# Fitting a nanobody to a Francisella helix-turn-helix protein

The target is a helix-turn-helix domain-containing protein from Francisella, and the sequence here may be just one domain of it.

Target sequence: MKSKTQMILEHLQRGDTLSTWEAIQLYKSTRLPAVVKVLSNRGYQIENISPSKNRFGVYRLIKSKNNQTQH

Starting nanobody: QVKLQQSGGGLVQPGGSLRLSCAASESITGPNIMGWYRQAPGNQRELVATITDGGDTTYADSVKGRFTISRDNAKNTVYLQMNNLEPGDTAVYYCNLLRFPSVPTVQRYWGQGTQVTVSS

Predicted complex (target, then binder):
């Protein structure tokens, strides 16, 4: 059974953005910034593109050779 | 309900240029992100470029330096200027709008798609 972290990674790898609210609705993850930090520590480059970063996050995976070839 | 109408696209030779346009059916107020995604057959959808209501931009590494996103808020329109096109840019390009009418709510809208083909 896939973890919430793995499901969120796969969402971002599809090329879709993921907002804080959508992570709750889709994956029951109330701690998206913490998941993003975990993924960043694993070497994924994830950018917050929110127009209001102090109020909510909107994350996207930066596709690069390192991100694609690491897994 | 916002409708996104795309225009531009078509067939172009490598090294050529195209400009895509996407007009929203109504004024887009408040925090929002407009942008462009693309999908080639057999591939997952890829973010190409985004621009916030405040003008902050994001680009995929594969298009940096060749593509420029811009917006005209008075016309509710976002543009993608694509220069030095390569066969790998061949895809259906989709306009996207994310609106944030109240935290934490998000509304997502997609345009109908427009084909870009780069072939000699």
């Amino acid at each position: 059974m896939k973890s919430k972290t793995q499901m969120i990674l796969e969402h971002l790898q599809r090329g879709d953005t993921l907002s804080t609210w959508e992570a709750i609705q889709l994956y029951k993850s109330t701690r998206l910034p913490a998941v993003v930090k975990v993924l960043s520590n694993r070497g994924y480059q994830i950018e917050n593109i929110s127009p209001s970063k102090n109020r909510f996050g909107v994350y996207r995976l930066i596709k690069s050779k390192n991100n694609q070839t690491q897994h | 309900q916002v409708k996104l109408q795309q225009s531009g696209g078509g067939l172009v030779q490598p090294g050529g240029s195209l400009r895509l346009s996407c007009a929203a059916s109504e004024s887009i107020t408040g925090p929002n992100i407009m942008g462009w995604y693309r999908q080639a057959p057999g591939n997952q959808r890829e973010l190409v470029a985004t621009i916030t209501d405040g003008g902050d931009t994001t680009y995929a590494d594969s298009v940096k330096g060749r593509f420029t996103i811009s917006r005209d808020n008075a016309k509710n329109t976002v543009y993608l200027q694509m220069n030095n096109l390569e066969p790998g840019d061949t895809a259906v390009y989709y306009c996207n709008l994310l609106r944030f009418p109240s935290v934490p709510t998000v509304q997502r809208y997609w345009g109908q798609g427009t084909q870009v083909t780069v072939s000699s």

The site on the target runs from Trp21 and Glu22 on a helix, past Thr17 in a loop, to a largely hydrophobic patch made of Ile49, Pro51, Phe56 and Val58. The nanobody meets it with its three binding loops, CDR1, CDR2 and CDR3, and part of its framework. Residues are numbered sequentially along each chain, not by an antibody scheme.

Each design makes one or more swaps in the baseline, the best binder so far. All structures and binding effects here come from computation, not measurement.

## The loops around target Pro51

The first design swaps binder Ile33 to Val and Phe100 to Trp, and its predicted affinity falls. In the baseline, Ile33 rests against target Ile49, Pro51 and Val58, while Phe100 covers Pro51, Phe56 and Val58. The variant cannot be placed reliably on the target. Trimming one side chain and enlarging the other may spoil a close fit, though either swap could be responsible.

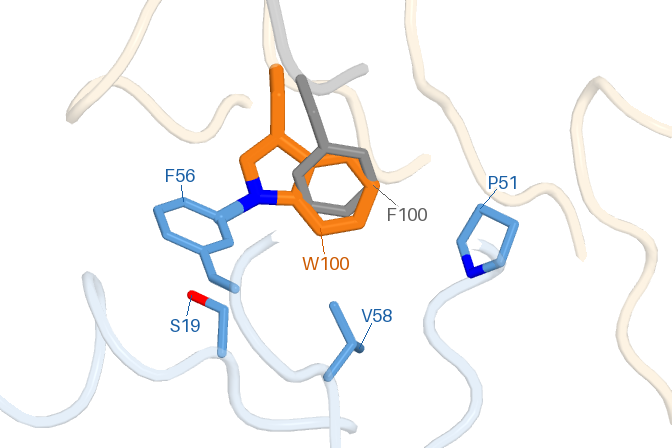
Binder Phe100 to Trp is shown near target Pro51, Phe56 and Val58, with the old side chain gray, the new one orange and the target's residues blue. These views use one predicted model apiece and draw its polar contacts as dashes; the discussion ignores those that don't recur across predictions.

There is reason to expect that swapping binder Asp53 to Asn, in CDR2, makes binding stronger. Both side chains only graze target Pro51, so the contacts don't explain the gain. Removing a negative charge while keeping the shape may help. Asn53 joins the baseline.

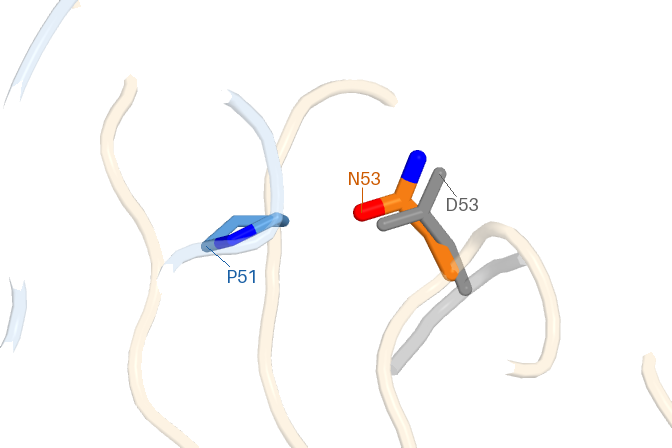
Binder Asp53 to Asn is shown beside target Pro51.

## Between the hydrophobic patch and target Trp21

In the design with binder Thr50 to Ile and Pro104 to Met, the modelled hold on the target is weaker. Ile50 presses against target Ile49, which threonine only brushed. Pro104 skims target Trp21 and Gln25, whereas Met104 lies against Trp21 and makes a backbone hydrogen bond to it. However, binder Ile33 loses target Val58 and binder Thr58 loses target Ile49, which may outweigh those gains. Neither swap is kept.

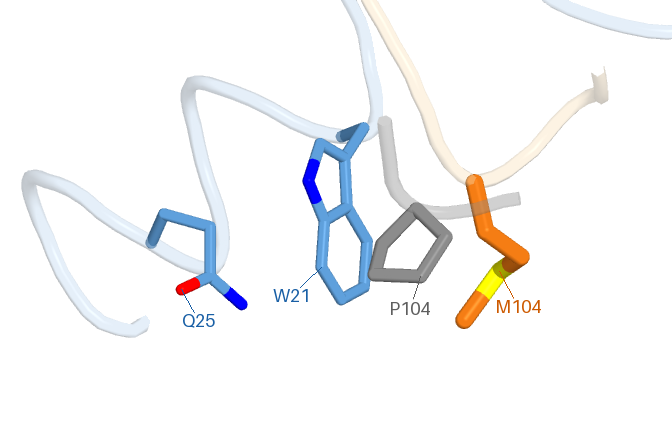
Binder Pro104 to Met is shown with target Trp21 and Gln25.

Where binder Pro31 goes to Val, Asn53 to Leu and Ser102 to Asp, predicted affinity drops sharply. In the baseline, Pro31 sits against target Pro51, Asn53 just reaches it, and Ser102 has no steady partner. No dependable binding arrangement emerges for the variant, so we can't separate the lost proline from the added leucine or negative charge.

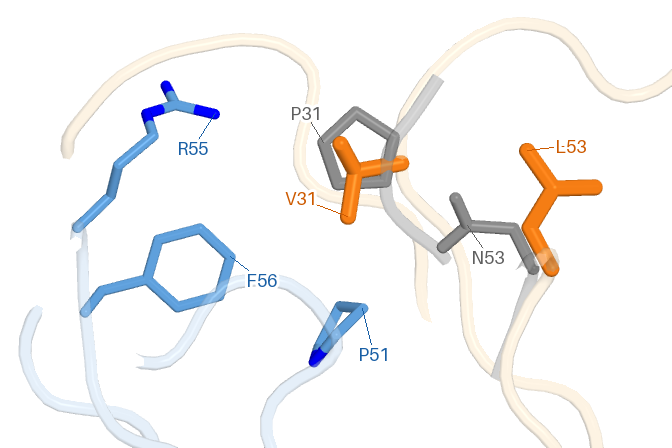
Binder Pro31 to Val and Asn53 to Leu are laid onto the baseline's pose, near target Pro51, Arg55 and Phe56.

The binder is next modified through Pro104 to Phe alone, and its computed affinity holds about steady. Like methionine, phenylalanine settles against target Trp21 and gains the backbone hydrogen bond. Added contacts evidently need not bring a net gain, and the baseline keeps its proline.

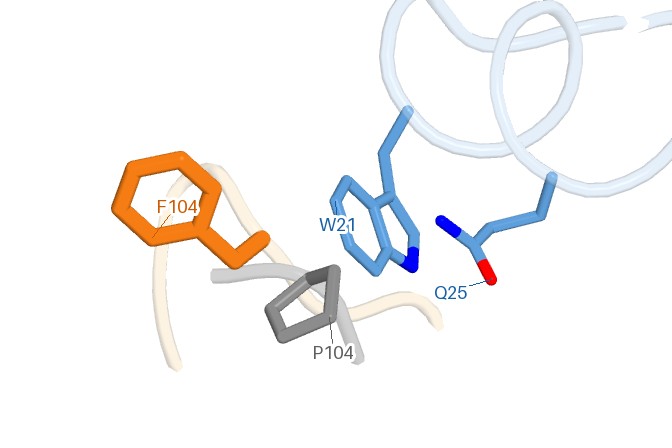
Binder Pro104 to Phe is shown with target Trp21 and Gln25.

We can expect binder Phe100 to Ser to make binding much weaker. The aromatic ring spans target Pro51, Phe56 and Val58, and without it the nanobody has no well-defined position. Small, polar serine probably leaves that hydrophobic surface uncovered. Phe100 stays.

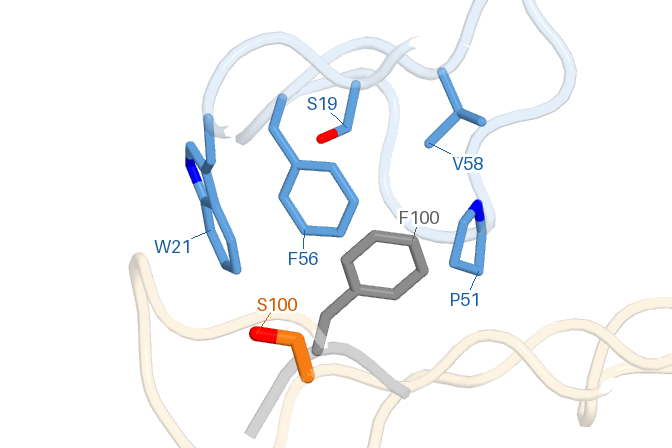
Binder Phe100 to Ser is overlaid on the baseline's pose, with target Pro51, Phe56 and Val58.

In the Thr105 to Asn variant, the binder's predicted hold is essentially unchanged. Either residue makes only glancing contact with target Trp21, so this exchange of polar side chains seems to matter little. The swap is not carried forward.

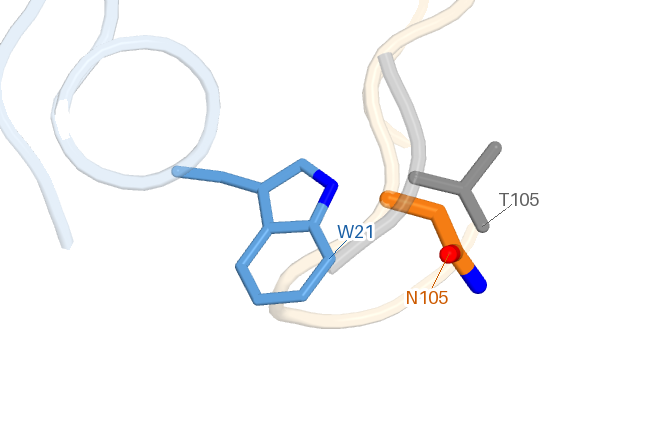
Binder Thr105 to Asn is shown next to target Trp21.

Where binder Pro31 is swapped to Arg, modelled affinity falls steeply. The compact proline ring in CDR1 leans on target Pro51, while the variant yields no trustworthy complex. A long, charged side chain may fit poorly here, especially near the target's positive Arg55, and the loop may also miss proline's rigidity.

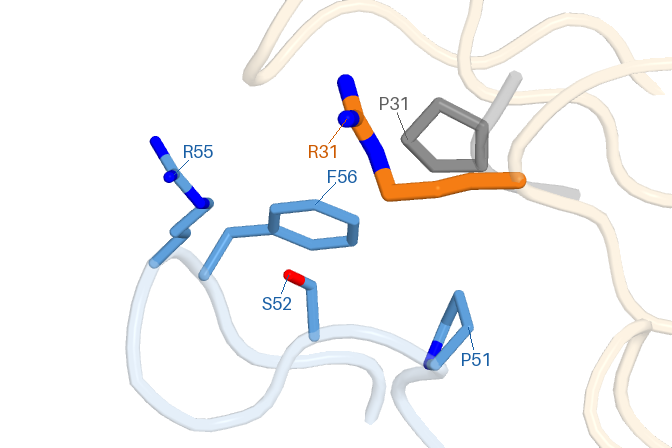
Binder Pro31 to Arg is shown among target Pro51, Ser52, Arg55 and Phe56.

The next design combines binder Pro104 to Phe with Thr105 to Ala, and its predicted affinity rises greatly. Phe104 again replaces proline's light touch with close contact and a backbone hydrogen bond to target Trp21. Ala105, like threonine, hardly reaches that residue.

Since Phe104 alone made little difference, alanine matters in this pairing, though the contacts don't show why. It might let the loop settle more comfortably, but whether it would help without Phe104 is unknown. Both swaps enter the baseline.

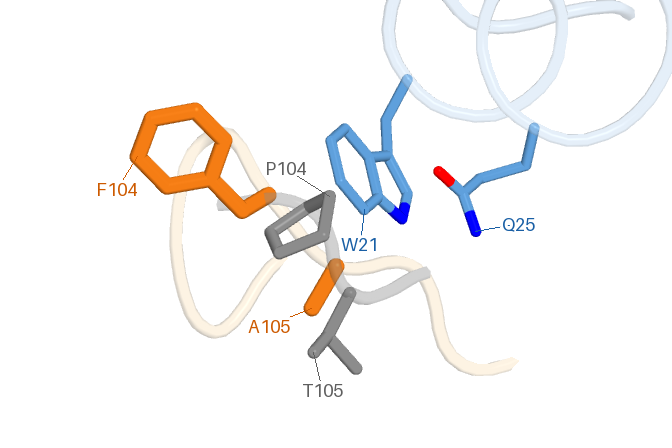
Binder Pro104 to Phe and Thr105 to Ala are shown with target Trp21 and Gln25.

Swapping binder Ile33 to Asn and Phe104 to Val is expected to make binding far weaker. The first swap puts a polar amide where isoleucine met target Ile49, Pro51 and Val58, and the second shortens the side chain facing target Trp21. Either could cost hydrophobic contact, but the variant's placement is too uncertain to tell.

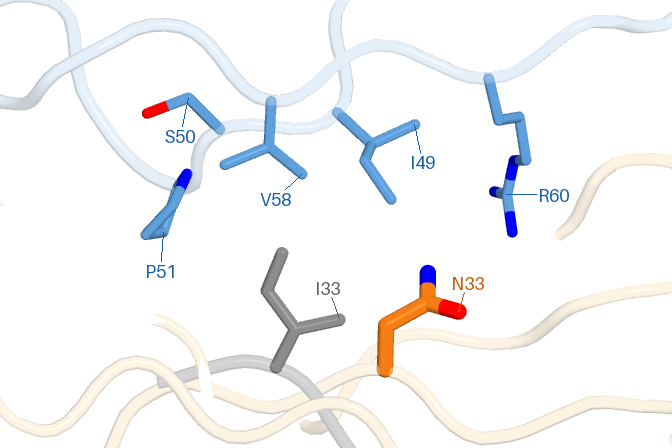
Binder Ile33 to Asn is shown near target Ile49, Pro51 and Val58.

In the design with binder Thr52 to Pro and Phe100 to Leu, the computed hold is much weaker. Pro52 still meets target Pro51, and Leu100 keeps the ring's partners, Pro51, Phe56 and Val58. Elsewhere, binder Thr50, Leu98 and Val106 gain contact with target Ile49, Val58 and Trp21 respectively, while binder Pro31 loses target Pro51 and binder Thr58 loses target Ile49. The interface may have shifted into a poorer fit, and neither swap is kept.

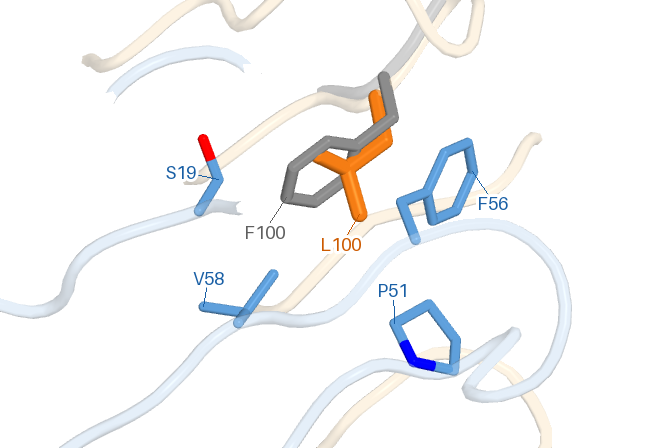
Binder Phe100 to Leu is shown with target Pro51, Phe56 and Val58.

## CDR3, from the target's helix to Phe56

Where binder Ala105 is swapped to Lys, predicted affinity declines. Both residues only brush target Trp21, so the contacts offer no explanation. Lysine's length or charge may suit this part of the loop less well, and alanine stays.

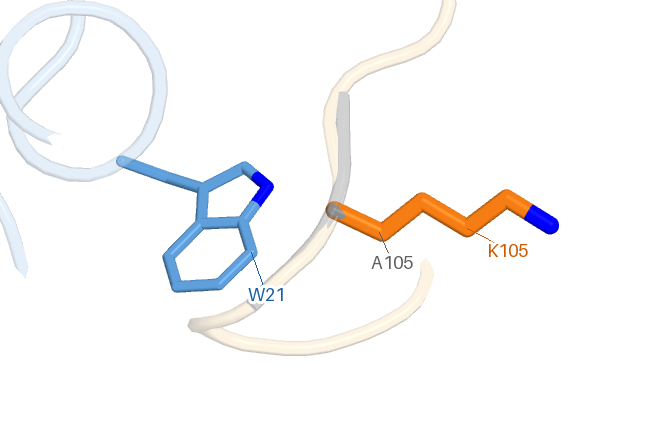
Binder Ala105 to Lys is shown beside target Trp21.

The binder is then modified through Leu98 to Ile, Val103 to Leu and Phe104 to Leu, and its modelled affinity rises. Ile98 keeps a faint contact with target Thr17 but no longer grazes Val58. Leu103 lies against target Arg55 and Phe56, as valine did. Leu104 preserves both the packing and the backbone hydrogen bond with target Trp21, and binder Val106 now meets that tryptophan too.

These hydrophobic exchanges may improve the fit of the whole loop, though no single swap can take the credit. All three pass into the baseline.

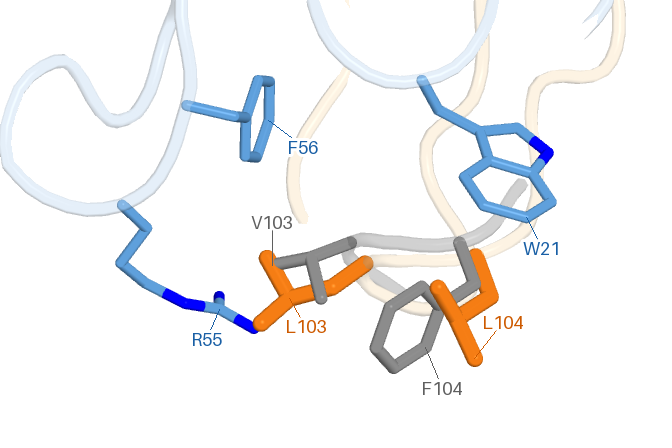
Binder Val103 to Leu and Phe104 to Leu are shown with target Trp21, Arg55 and Phe56.

There is reason to expect that binder Leu103 to Phe with Val106 to Arg makes binding far weaker. In the baseline, Leu103 fits against target Arg55 and Phe56, and Val106 against Trp21 and Glu22. Arginine could in principle pair with that glutamate, but no convincing complex emerges. Both replacements are bulkier, so crowding is one possible cause.

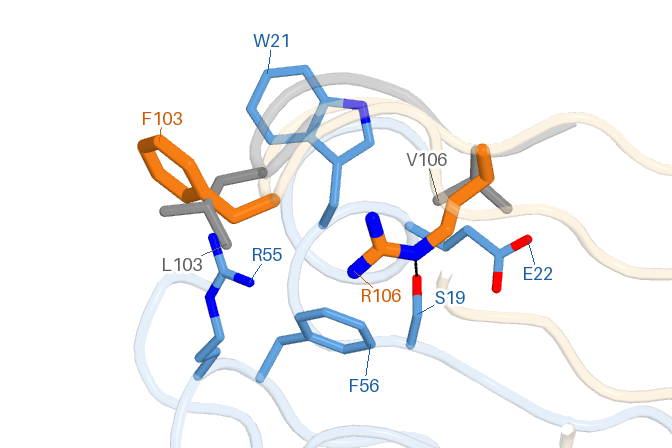
Binder Val106 to Arg and Leu103 to Phe are shown near target Trp21, Glu22, Arg55 and Phe56.

In the variant with binder Leu103 to Glu and Arg108 to Tyr, the predicted hold is much weaker. Arg108 hydrogen-bonds to target Thr17, including its backbone, and forms a salt bridge with target Glu22. Tyrosine cannot supply that charge, and glutamate puts an acid where leucine met target Phe56. Either change may hurt, and the new contacts can't be established.

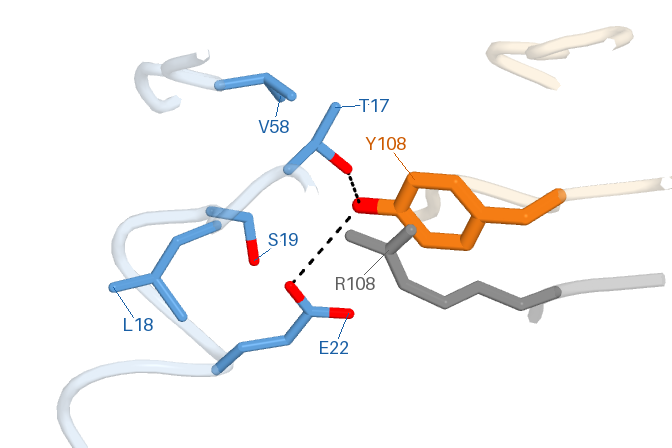
Binder Arg108 to Tyr is shown with target Thr17, Ser19 and Glu22.

Where binder Thr52 goes to Ser, Leu104 to Asp and Val106 to Gly, computed affinity plunges. The baseline rests Thr52 on target Pro51, Leu104 on Trp21, and Val106 on Trp21 and Glu22. Each swap removes nonpolar surface, which plausibly explains why the variant finds no settled position, but their shares are unknown.

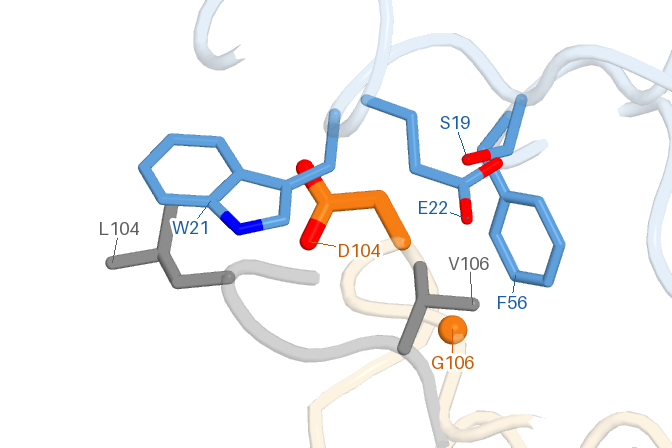
Binder Leu104 to Asp and Val106 to Gly are laid onto the baseline's pose, near target Trp21, Glu22 and Phe56.

Binder Phe100 to Ser is tried again, now in the reworked CDR3, and predicted affinity falls a long way. With no ring to cover target Pro51, Phe56 and Val58, the way the nanobody docks is once more unclear. The gains elsewhere in the loop apparently can't compensate, so the baseline stands.

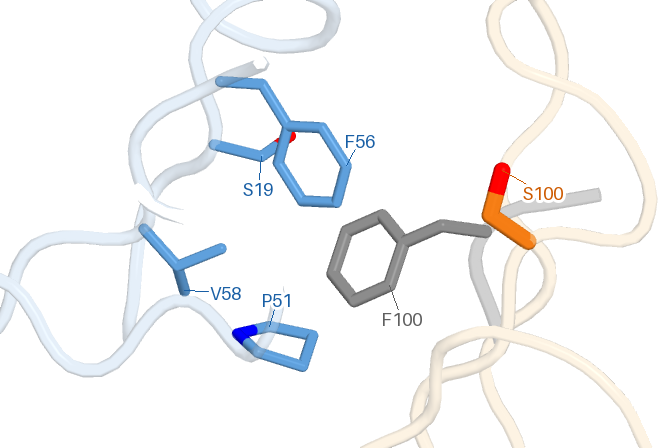
Binder Phe100 to Ser is superimposed on the baseline's pose, with target Pro51, Phe56 and Val58.

## The interface as a whole

The best design carries Asp53 to Asn, Leu98 to Ile, Val103 to Leu, Pro104 to Leu and Thr105 to Ala. It is predicted to bind far better than the starting nanobody, and its interface is modelled with confidence.

Final sequence: QVKLQQSGGGLVQPGGSLRLSCAASESITGPNIMGWYRQAPGNQRELVATITNGGDTTYADSVKGRFTISRDNAKNTVYLQMNNLEPGDTAVYYCNLIRFPSLLAVQRYWGQGTQVTVSS

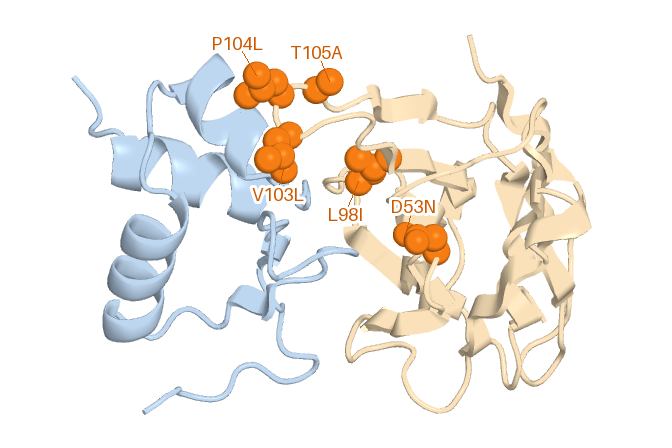
The final complex is shown with the target pale blue, the binder pale orange and the side chains that differ from the start as orange spheres.

The predictions favor close hydrophobic cover of the patch around target Pro51, supplied by binder Pro31, Ile33 and Phe100 with Thr52 and Thr58 alongside. The clearest things to avoid are serine at binder position 100 and arginine at 31, each very costly on its own. Nearby, neutral Asn53 is preferred to aspartate.

Along CDR3, they favor medium-sized nonpolar side chains: Leu103 against target Arg55 and Phe56, and Leu104 and Val106 against target Trp21, with a backbone hydrogen bond from position 104. Next to Phe104, small alanine at binder position 105 does better than threonine or lysine. Designs that put a charge at 103, 104 or 106 all fare badly, though each carries other swaps too.

The favored design also keeps its charges paired, binder Arg108 with target Glu22 and framework Arg45 with target Asp16, although Arg45 is never varied. Overall, the predictions favor preserving those pairs and the cover over target Pro51 while making modest, nonpolar adjustments to CDR3.